Student: What is the starting design, and how does it sit?

Tutor: It is a nanobody against a YCII-related domain-containing protein from Pseudomonadota. All structures here are computed, and the effects of sequence changes are inferred from those predictions rather than measured.

Student: Here are the sequences, each numbered sequentially.

Target: MADWNEYKAASKKRGSLAMEVFVIESTPAGDPELVKQTLADHLAYQAEQEQAGTLMFAGPLSDDSGENMNGSGMIIYKAANLEMAKNITEKDPMHSRGARVYKIRRWLINEGSLQVNIKLSAQSVSLSED

Nanobody: QVQLVESGGGLVQAGGSLRLSCAASGLTISDYNLGWFRQAPGKEREFVAAILISGYTYYADSVKGRFTISRDNSKNTQYLQMNSLKPEDTAVYYCAAYTTYVTSSNPYQKYWGQGTQVTVSS

This is the structural model for those sequences.
């Protein structure tokens, strides 16, 4: 088994991005009424994390078939380390009230692209879906 | 075996105070998030307050500023101080101990007390 920190260091030396983020898979804990009661506070928490630059991505996942919603969600946080990422995740009302449970892993982003459109006359920025 | 036992409920006039206790056995409360939930007749159970392993606290909007959750790890007991009680606070109050961070070696756990009645008369 390769050591995580050694692998990350090697990735940086090879010129990869080697940006570490934290991947949260969040699922219902079996209390749908508590999930419903918590939704507004959860969205407020997510907006706070997005404003702070801590929340990179969030959204629902399908089930394994790809055909159904089953309440699973994925959240990507930027944090200094795993313990801080757990703290940020636990402070989400969905987790702090026990409405959802989560698993968390480190993710080393080495490759990818983002397309950004800048429209000079509108003075606007947009992201391309394609 | 894990057991959570609430105490301190009862009848109180509006504007009064009560302190609920929840003594745990068979688990160490410092390893768990701790919470209080309540259920009024004919209503769904609702969240009241939580204190996380980290010490961070949360409250439902309906009780903010009036209720305070705390714990005493040396007595393996959590508490809910309820001040400025209103008739709308009338419910059975349940304490809970639970985890939300899961791994293959640390699965989801949630334990409930049996409940204690709080009745606030006008």
């Amino acid at each position: 088994m390769a050591d995580w920190n050694e692998y990350k260091a090697a990735s940086k030396k090879r010129g990869s991005l080697a940006m570490e983020v934290f991947v949260i898979e969040s699922t219902p804990a079996g209390d749908p009424e508590l999930v419903k009661q918590t939704l507004a506070d959860h969205l407020a928490y997510q907006a706070e994390q997005e404003q702070a630059g801590t929340l990179m991505f969030a959204g629902p996942l399908s089930d394994d078939s790809g055909e159904n919603m089953n309440g699973s969600g994925m959240i990507i946080y930027k944090a200094a380390n795993l313990e801080m990422a757990k703290n940020i995740t636990e402070k989400d009302p969905m987790h702090s009230r026990g409405a959802r449970v989560y698993k968390i892993r480190r993710w080393l982003i080495n490759e990818g692209s983002l397309q950004v459109n800048i429209k000079l006359s509108a003075q606007s920025v947009s992201l391309s879906e394609d | 075996q894990v057991q959570l036992v609430e105490s301190g409920g009862g009848l109180v006039q509006a504007g009064g105070s009560l302190r609920l206790s929840c003594a745990a056995s068979g688990l160490t409360i410092s390893d768990y998030n701790l919470g209080w939930f309540r259920q009024a007749p004919g209503k769904e159970r609702e969240f009241v307050a939580a204190i996380l392993i980290s010490g961070y606290t949360y409250y439902a909007d309906s009780v903010k500023g009036r209720f305070t959750i705390s714990r005493d790890n040396s007595k393996n007991t959590q508490y809910l101080q309820m001040n400025s009680l209103k008739p709308e606070d009338t419910a059975v109050y349940y304490c809970a101990a639970y985890t939300t961070y899961v791994t293959s070696s640390n699965p989801y756990q949630k334990y409930w007390g049996q409940g204690t009645q709080v009745t606030v008369s006008s």

Tutor: The binder's CDR3 pairs backbone to backbone with target strand residue Y102. CDR1 and CDR2 meet the target's helical E90–R97 region, while framework F37 rests on target L34 and framework R45 forms a salt bridge with target D31.

Student: Is N33H+S54Y+Y58F favourable or unfavourable for binding?

Tutor: Strongly unfavourable, as predicted, with no reliable pose. Binder N33 originally hydrogen-bonds to target E90, Y58 lies against target K91 and S96, and S54 has no steady partner. Histidine may disturb that bond, but the replacements cannot be judged separately. The start remains the working design.

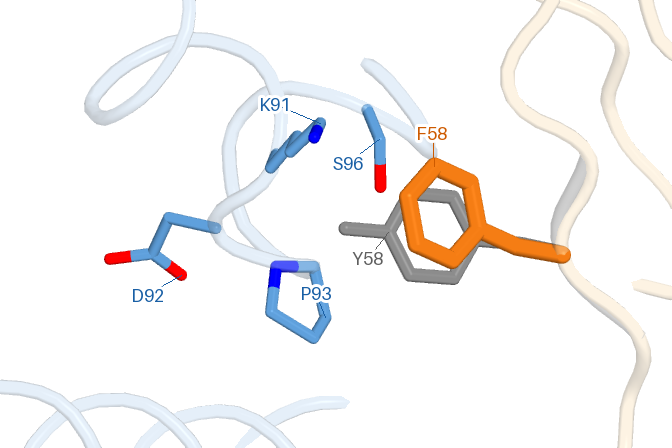
Y58F overlaid on the earlier pose near target K91 and S96, with old side chains gray, new ones orange and target residues blue. The close-ups each come from a single predicted structure, whose polar contacts are dashed; the description keeps to bonds found in a majority of the models.

Student: What does Y98F+Y101D+V102R do to the strength of the complex?

Tutor: It greatly weakens the modelled complex, leaving placement uncertain. Phenylalanine lacks the hydroxyl binder Y98 offers to target S96's backbone. The other replacements put charges where binder Y101 covers target K86, Y102 and I104, and binder V102 meets target V101 and K103, plausibly spoiling nonpolar packing.

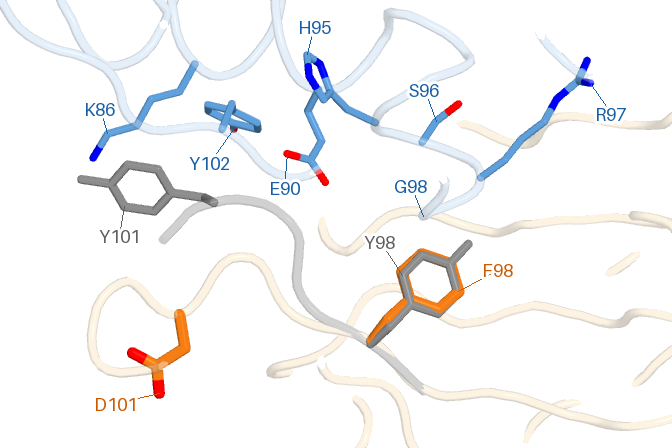
Y98F and Y101D overlaid on the earlier pose near target K86, S96 and Y102.

Student: Should A50T+T100Y+Y108W be considered a gain-of-binding variant?

Tutor: No, predicted binding falls sharply, and no dependable pose emerges. Binder A50 only grazes target S96, T100 hydrogen-bonds to target E90 beside H95, and Y108 contacts target A29 and V101. All three grow, so crowding is possible.

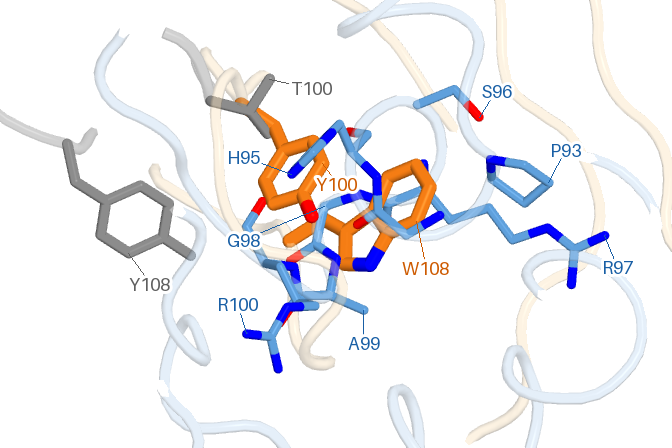
T100Y and Y108W overlaid on the earlier pose near target H95 and R100.

Student: I'm planning to introduce L52I+T100S+V102I. What happens to binding?

Tutor: Predicted binding increases, and this becomes the working design. Binder I52 still meets target E90 and S96. Binder S100 hydrogen-bonds to target H95's backbone instead of E90. Binder I102 keeps the strand pairing, and its extra carbon may fit better against target V101 and K103, though no replacement is isolated.

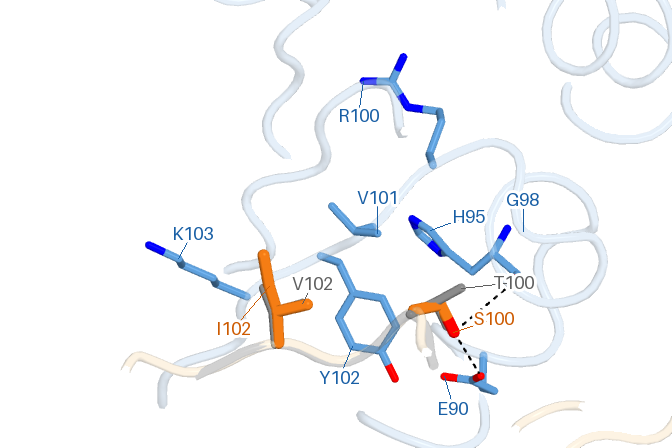
T100S and V102I beside target E90, H95, V101 and K103.

Student: Is S100T+Y101M+I102R favourable?

Tutor: It is predicted to be very unfavourable, with no trustworthy pose, so we discard it. Threonine is the binder's original residue, which makes the others likelier culprits: methionine removes the ring lying on target Y102 and I104, and arginine brings positive charge near target K103.

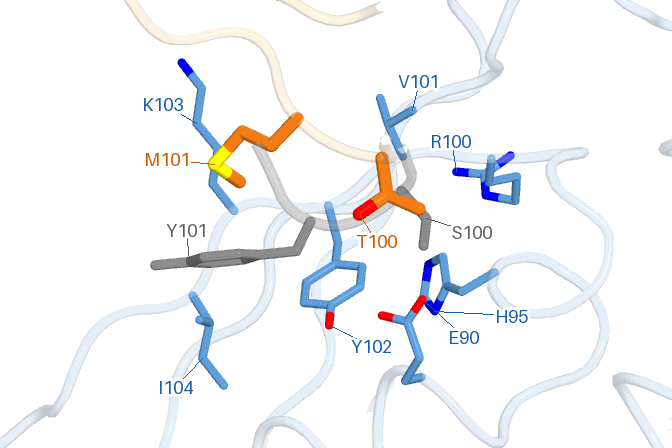
S100T and Y101M overlaid on the earlier pose near target H95, Y102 and I104.

Student: How does I52S+Y58L+T99P affect the complex?

Tutor: The computed complex is much weaker. Binder S52 loses target S96 and hardly reaches E90, suggesting it is too small. Binder position 58 shifts from target K91 and S96 to P93 and R97. Binder P99, like threonine, only brushes target V101, but neighbouring S100 loses its bond to target H95.

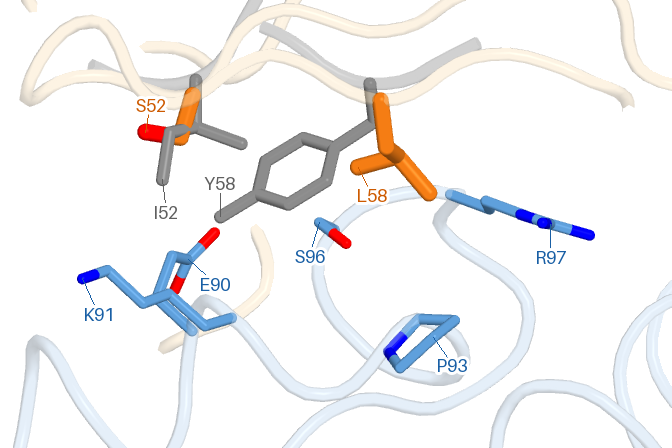
Y58L and I52S beside target E90, P93, S96 and R97.

Student: Does N33Y+I102L+Y108W gain binding?

Tutor: No, the prediction is a large loss without a settled pose. Larger rings replace the binder's amide at target E90 and its tyrosine at target A29. Leucine also lacks isoleucine's beta-branching, which generally suits strand pairing. Any of these could matter.

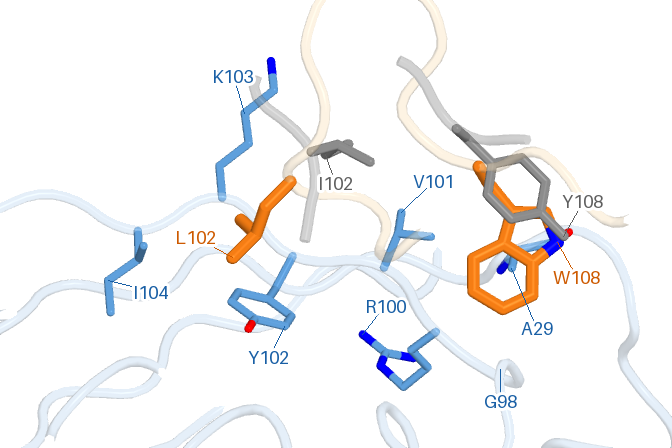
I102L and Y108W overlaid on the earlier pose near target A29, V101 and K103.

Student: Suppose I introduce Y59W+Y98N+I102Y?

Tutor: Expected binding drops steeply, and the placement is unreliable. Binder Y59 has only marginal contact with target R97. Binder N98 may be too short to replace tyrosine across target S96–G98, while a ring at binder 102 may fit poorly beside target V101 and K103.

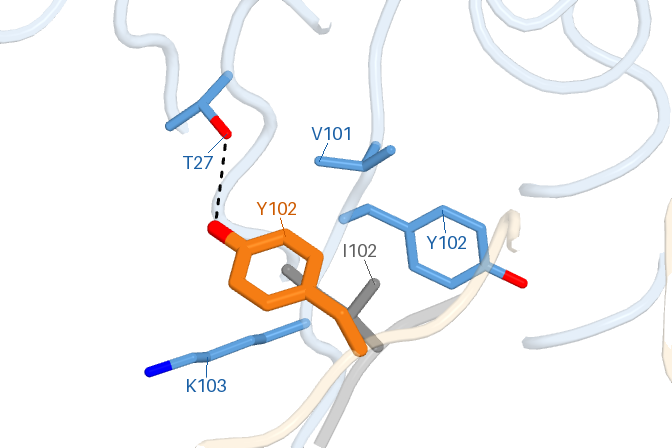
I102Y beside target T27, V101, Y102 and K103.

Student: Is S100R+Y101H+K110R favourable or unfavourable?

Tutor: Highly unfavourable in the prediction, which finds no convincing pose. Arginine may overfill binder S100's site against target H95 and Y102, and histidine offers less nonpolar surface to target I104. Binder K110 only skims target D31, L34 and G98, and its replacement's effect is unclear.

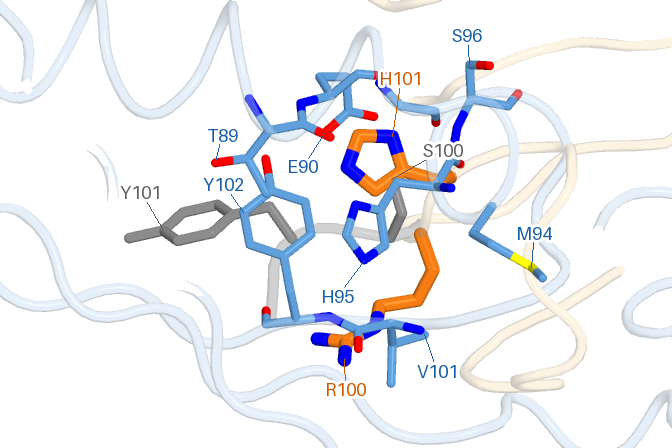
S100R and Y101H overlaid on the earlier pose near target E90, H95 and Y102.

Student: What does A50D+I52D+Y108N do to the complex?

Tutor: It weakens the modelled complex greatly. Binder D50 reaches target R97, but D52 loses target E90 and S96, and N108 loses target A29 and V101. Short polar groups apparently cannot replace that packing, and target E90 may repel binder D52.

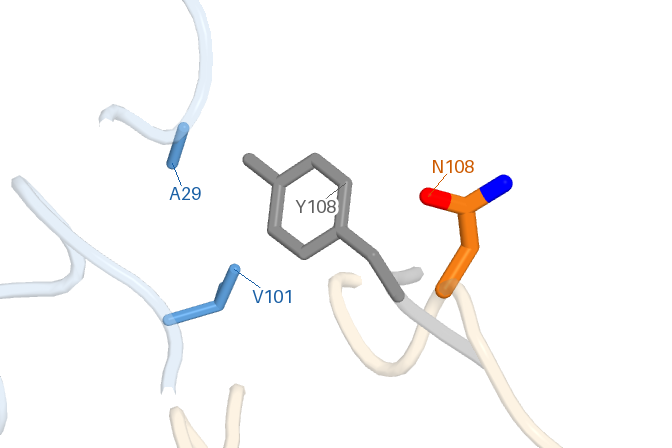
Y108N beside target A29 and V101.

Student: Is I52F+Y98Q+Y108L a gain-of-binding variant?

Tutor: No, it loses heavily in predicted binding, and its pose is unresolved. The binder gives up rings against target R97 and G98 and against A29 and V101, while adding bulk by target E90 and S96. A poorer shape match is plausible.

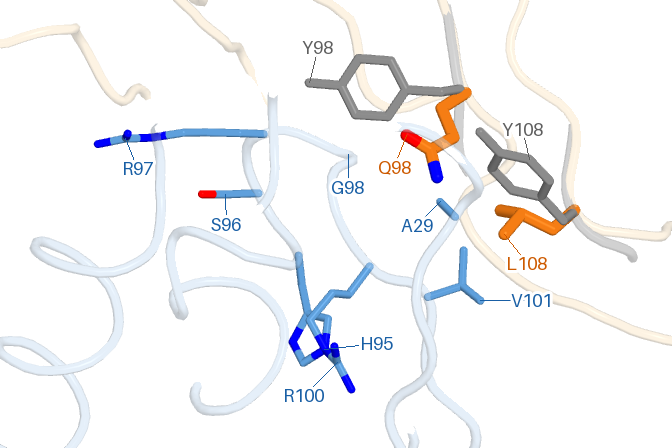
Y98Q and Y108L overlaid on the earlier pose near target A29, S96 and V101.

Student: What happens to binding with I52L+Y56K+Y108F?

Tutor: It is predicted to increase, giving a new working design. Binder F108 keeps target A29 and V101, nonpolar partners that need no hydroxyl. Yet binder L52 retains only target S96, K56 loses steady contact with target K91, and the hydrogen bonds from binder N33 and S100 to target E90 and H95 disappear. The contacts don't explain this gain.

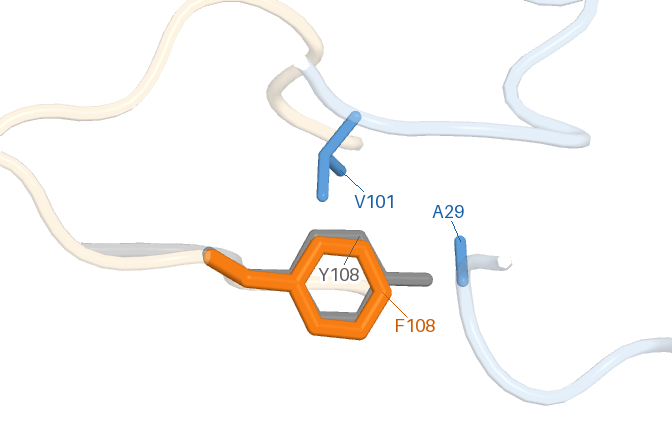
Y108F beside target A29 and V101.

Student: Is Y58D+S104D+K110R favourable?

Tutor: Favourable, by prediction, and all three enter the working design. Binder D58 trades packing on target K91 for a hydrogen bond to S96 and a salt bridge with R97. Binder 104, previously unengaged, forms a salt bridge with target K103. Binder R110 hydrogen-bonds to the backbone of target A29 and G98, and binder N33 regains target E90. Matching charges probably helps, but credit cannot be divided.

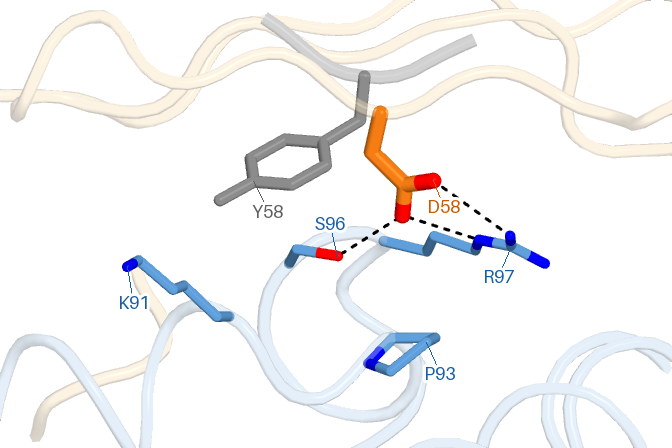
Y58D beside target K91, S96 and R97.

Student: What does N33E+Y59H+R110K do to the strength of the complex?

Tutor: Predicted strength falls a long way, with no credible pose. Binder E33 would face the like-charged target E90, and lysine lacks the guanidinium that lets binder R110 bridge target A29 and G98. Binder 59, at the fringe by target R97, seems a less likely cause.

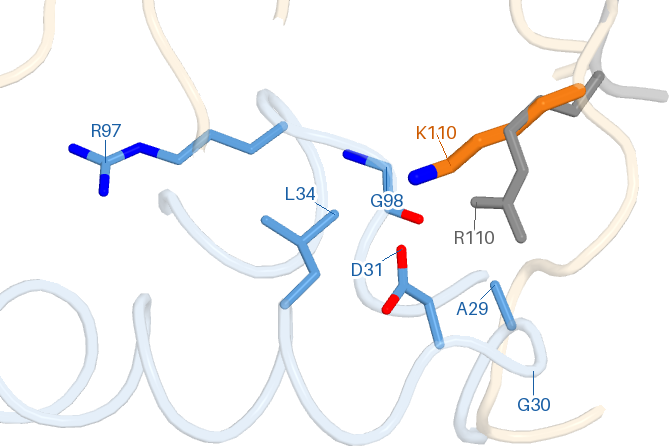
R110K overlaid on the earlier pose near target A29, D31 and G98.

Student: Should S100T+Y101F+F108L count as gaining binding?

Tutor: No, it loses predicted binding, though less drastically. Binder T100 keeps the bond S100 now makes to target E90, along with its backbone bond to Y102, but stops packing against Y102. Binder F101 and L108 keep their partners, while N33 loses target E90. These small losses may add up.

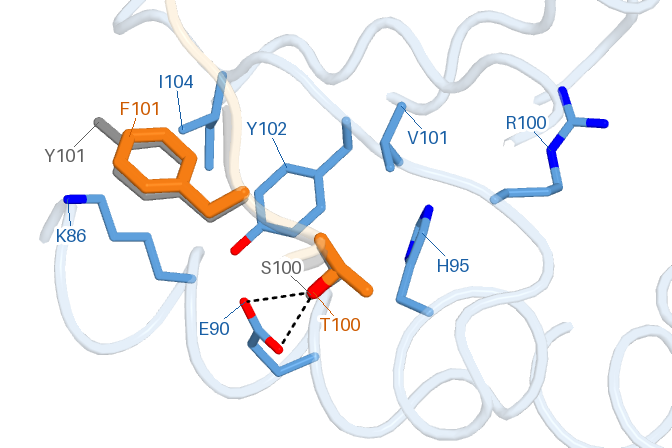
S100T and Y101F beside target E90, H95, Y102 and I104.

Student: Which design is best overall?

Tutor: The one from the Y58D+S104D+K110R round. It has a confidently modelled interface and is predicted to bind far better than the start, from which it differs by Y56K+Y58D+T100S+V102I+S104D+Y108F+K110R.

Its sequence is: QVQLVESGGGLVQAGGSLRLSCAASGLTISDYNLGWFRQAPGKEREFVAAILISGKTDYADSVKGRFTISRDNSKNTQYLQMNSLKPEDTAVYYCAAYTSYITDSNPFQRYWGQGTQVTVSS

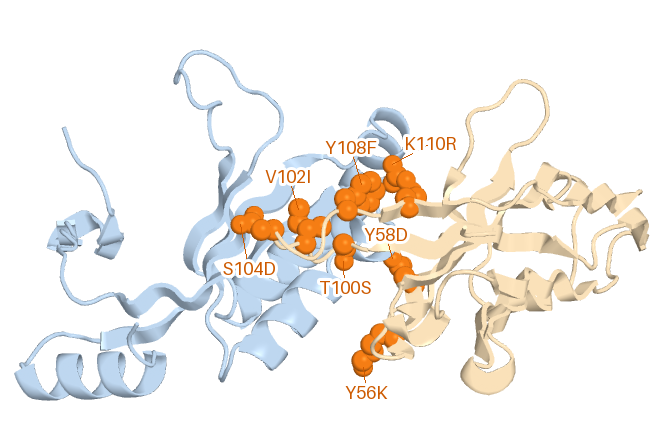
The final complex, with the target pale blue, the binder pale orange and side chains that differ from the start as orange spheres.

Student: So what does this target want from a binder?

Tutor: The predictions favor CDR3 paired with the target's Y102 strand, with small, hydroxyl-bearing serine at binder 100, tyrosine at 101 and beta-branched isoleucine at 102. They favor binder Y98 across target S96–G98 and F108 on target A29 and V101. Beside target E90, they favor binder N33 and a medium aliphatic residue at 52.

Around that core, they favor binder D58 and D104 facing target R97 and K103, and R110 reaching the target backbone, with framework F37, F47 and R45 retained against target L34, R97 and D31.

Because replacements come in groups, individual preferences remain inferences. The predictions argue against bulk at binder 100, charge at 101 or 102, acids near target E90, and losing the rings at binder 98, 101 or 108.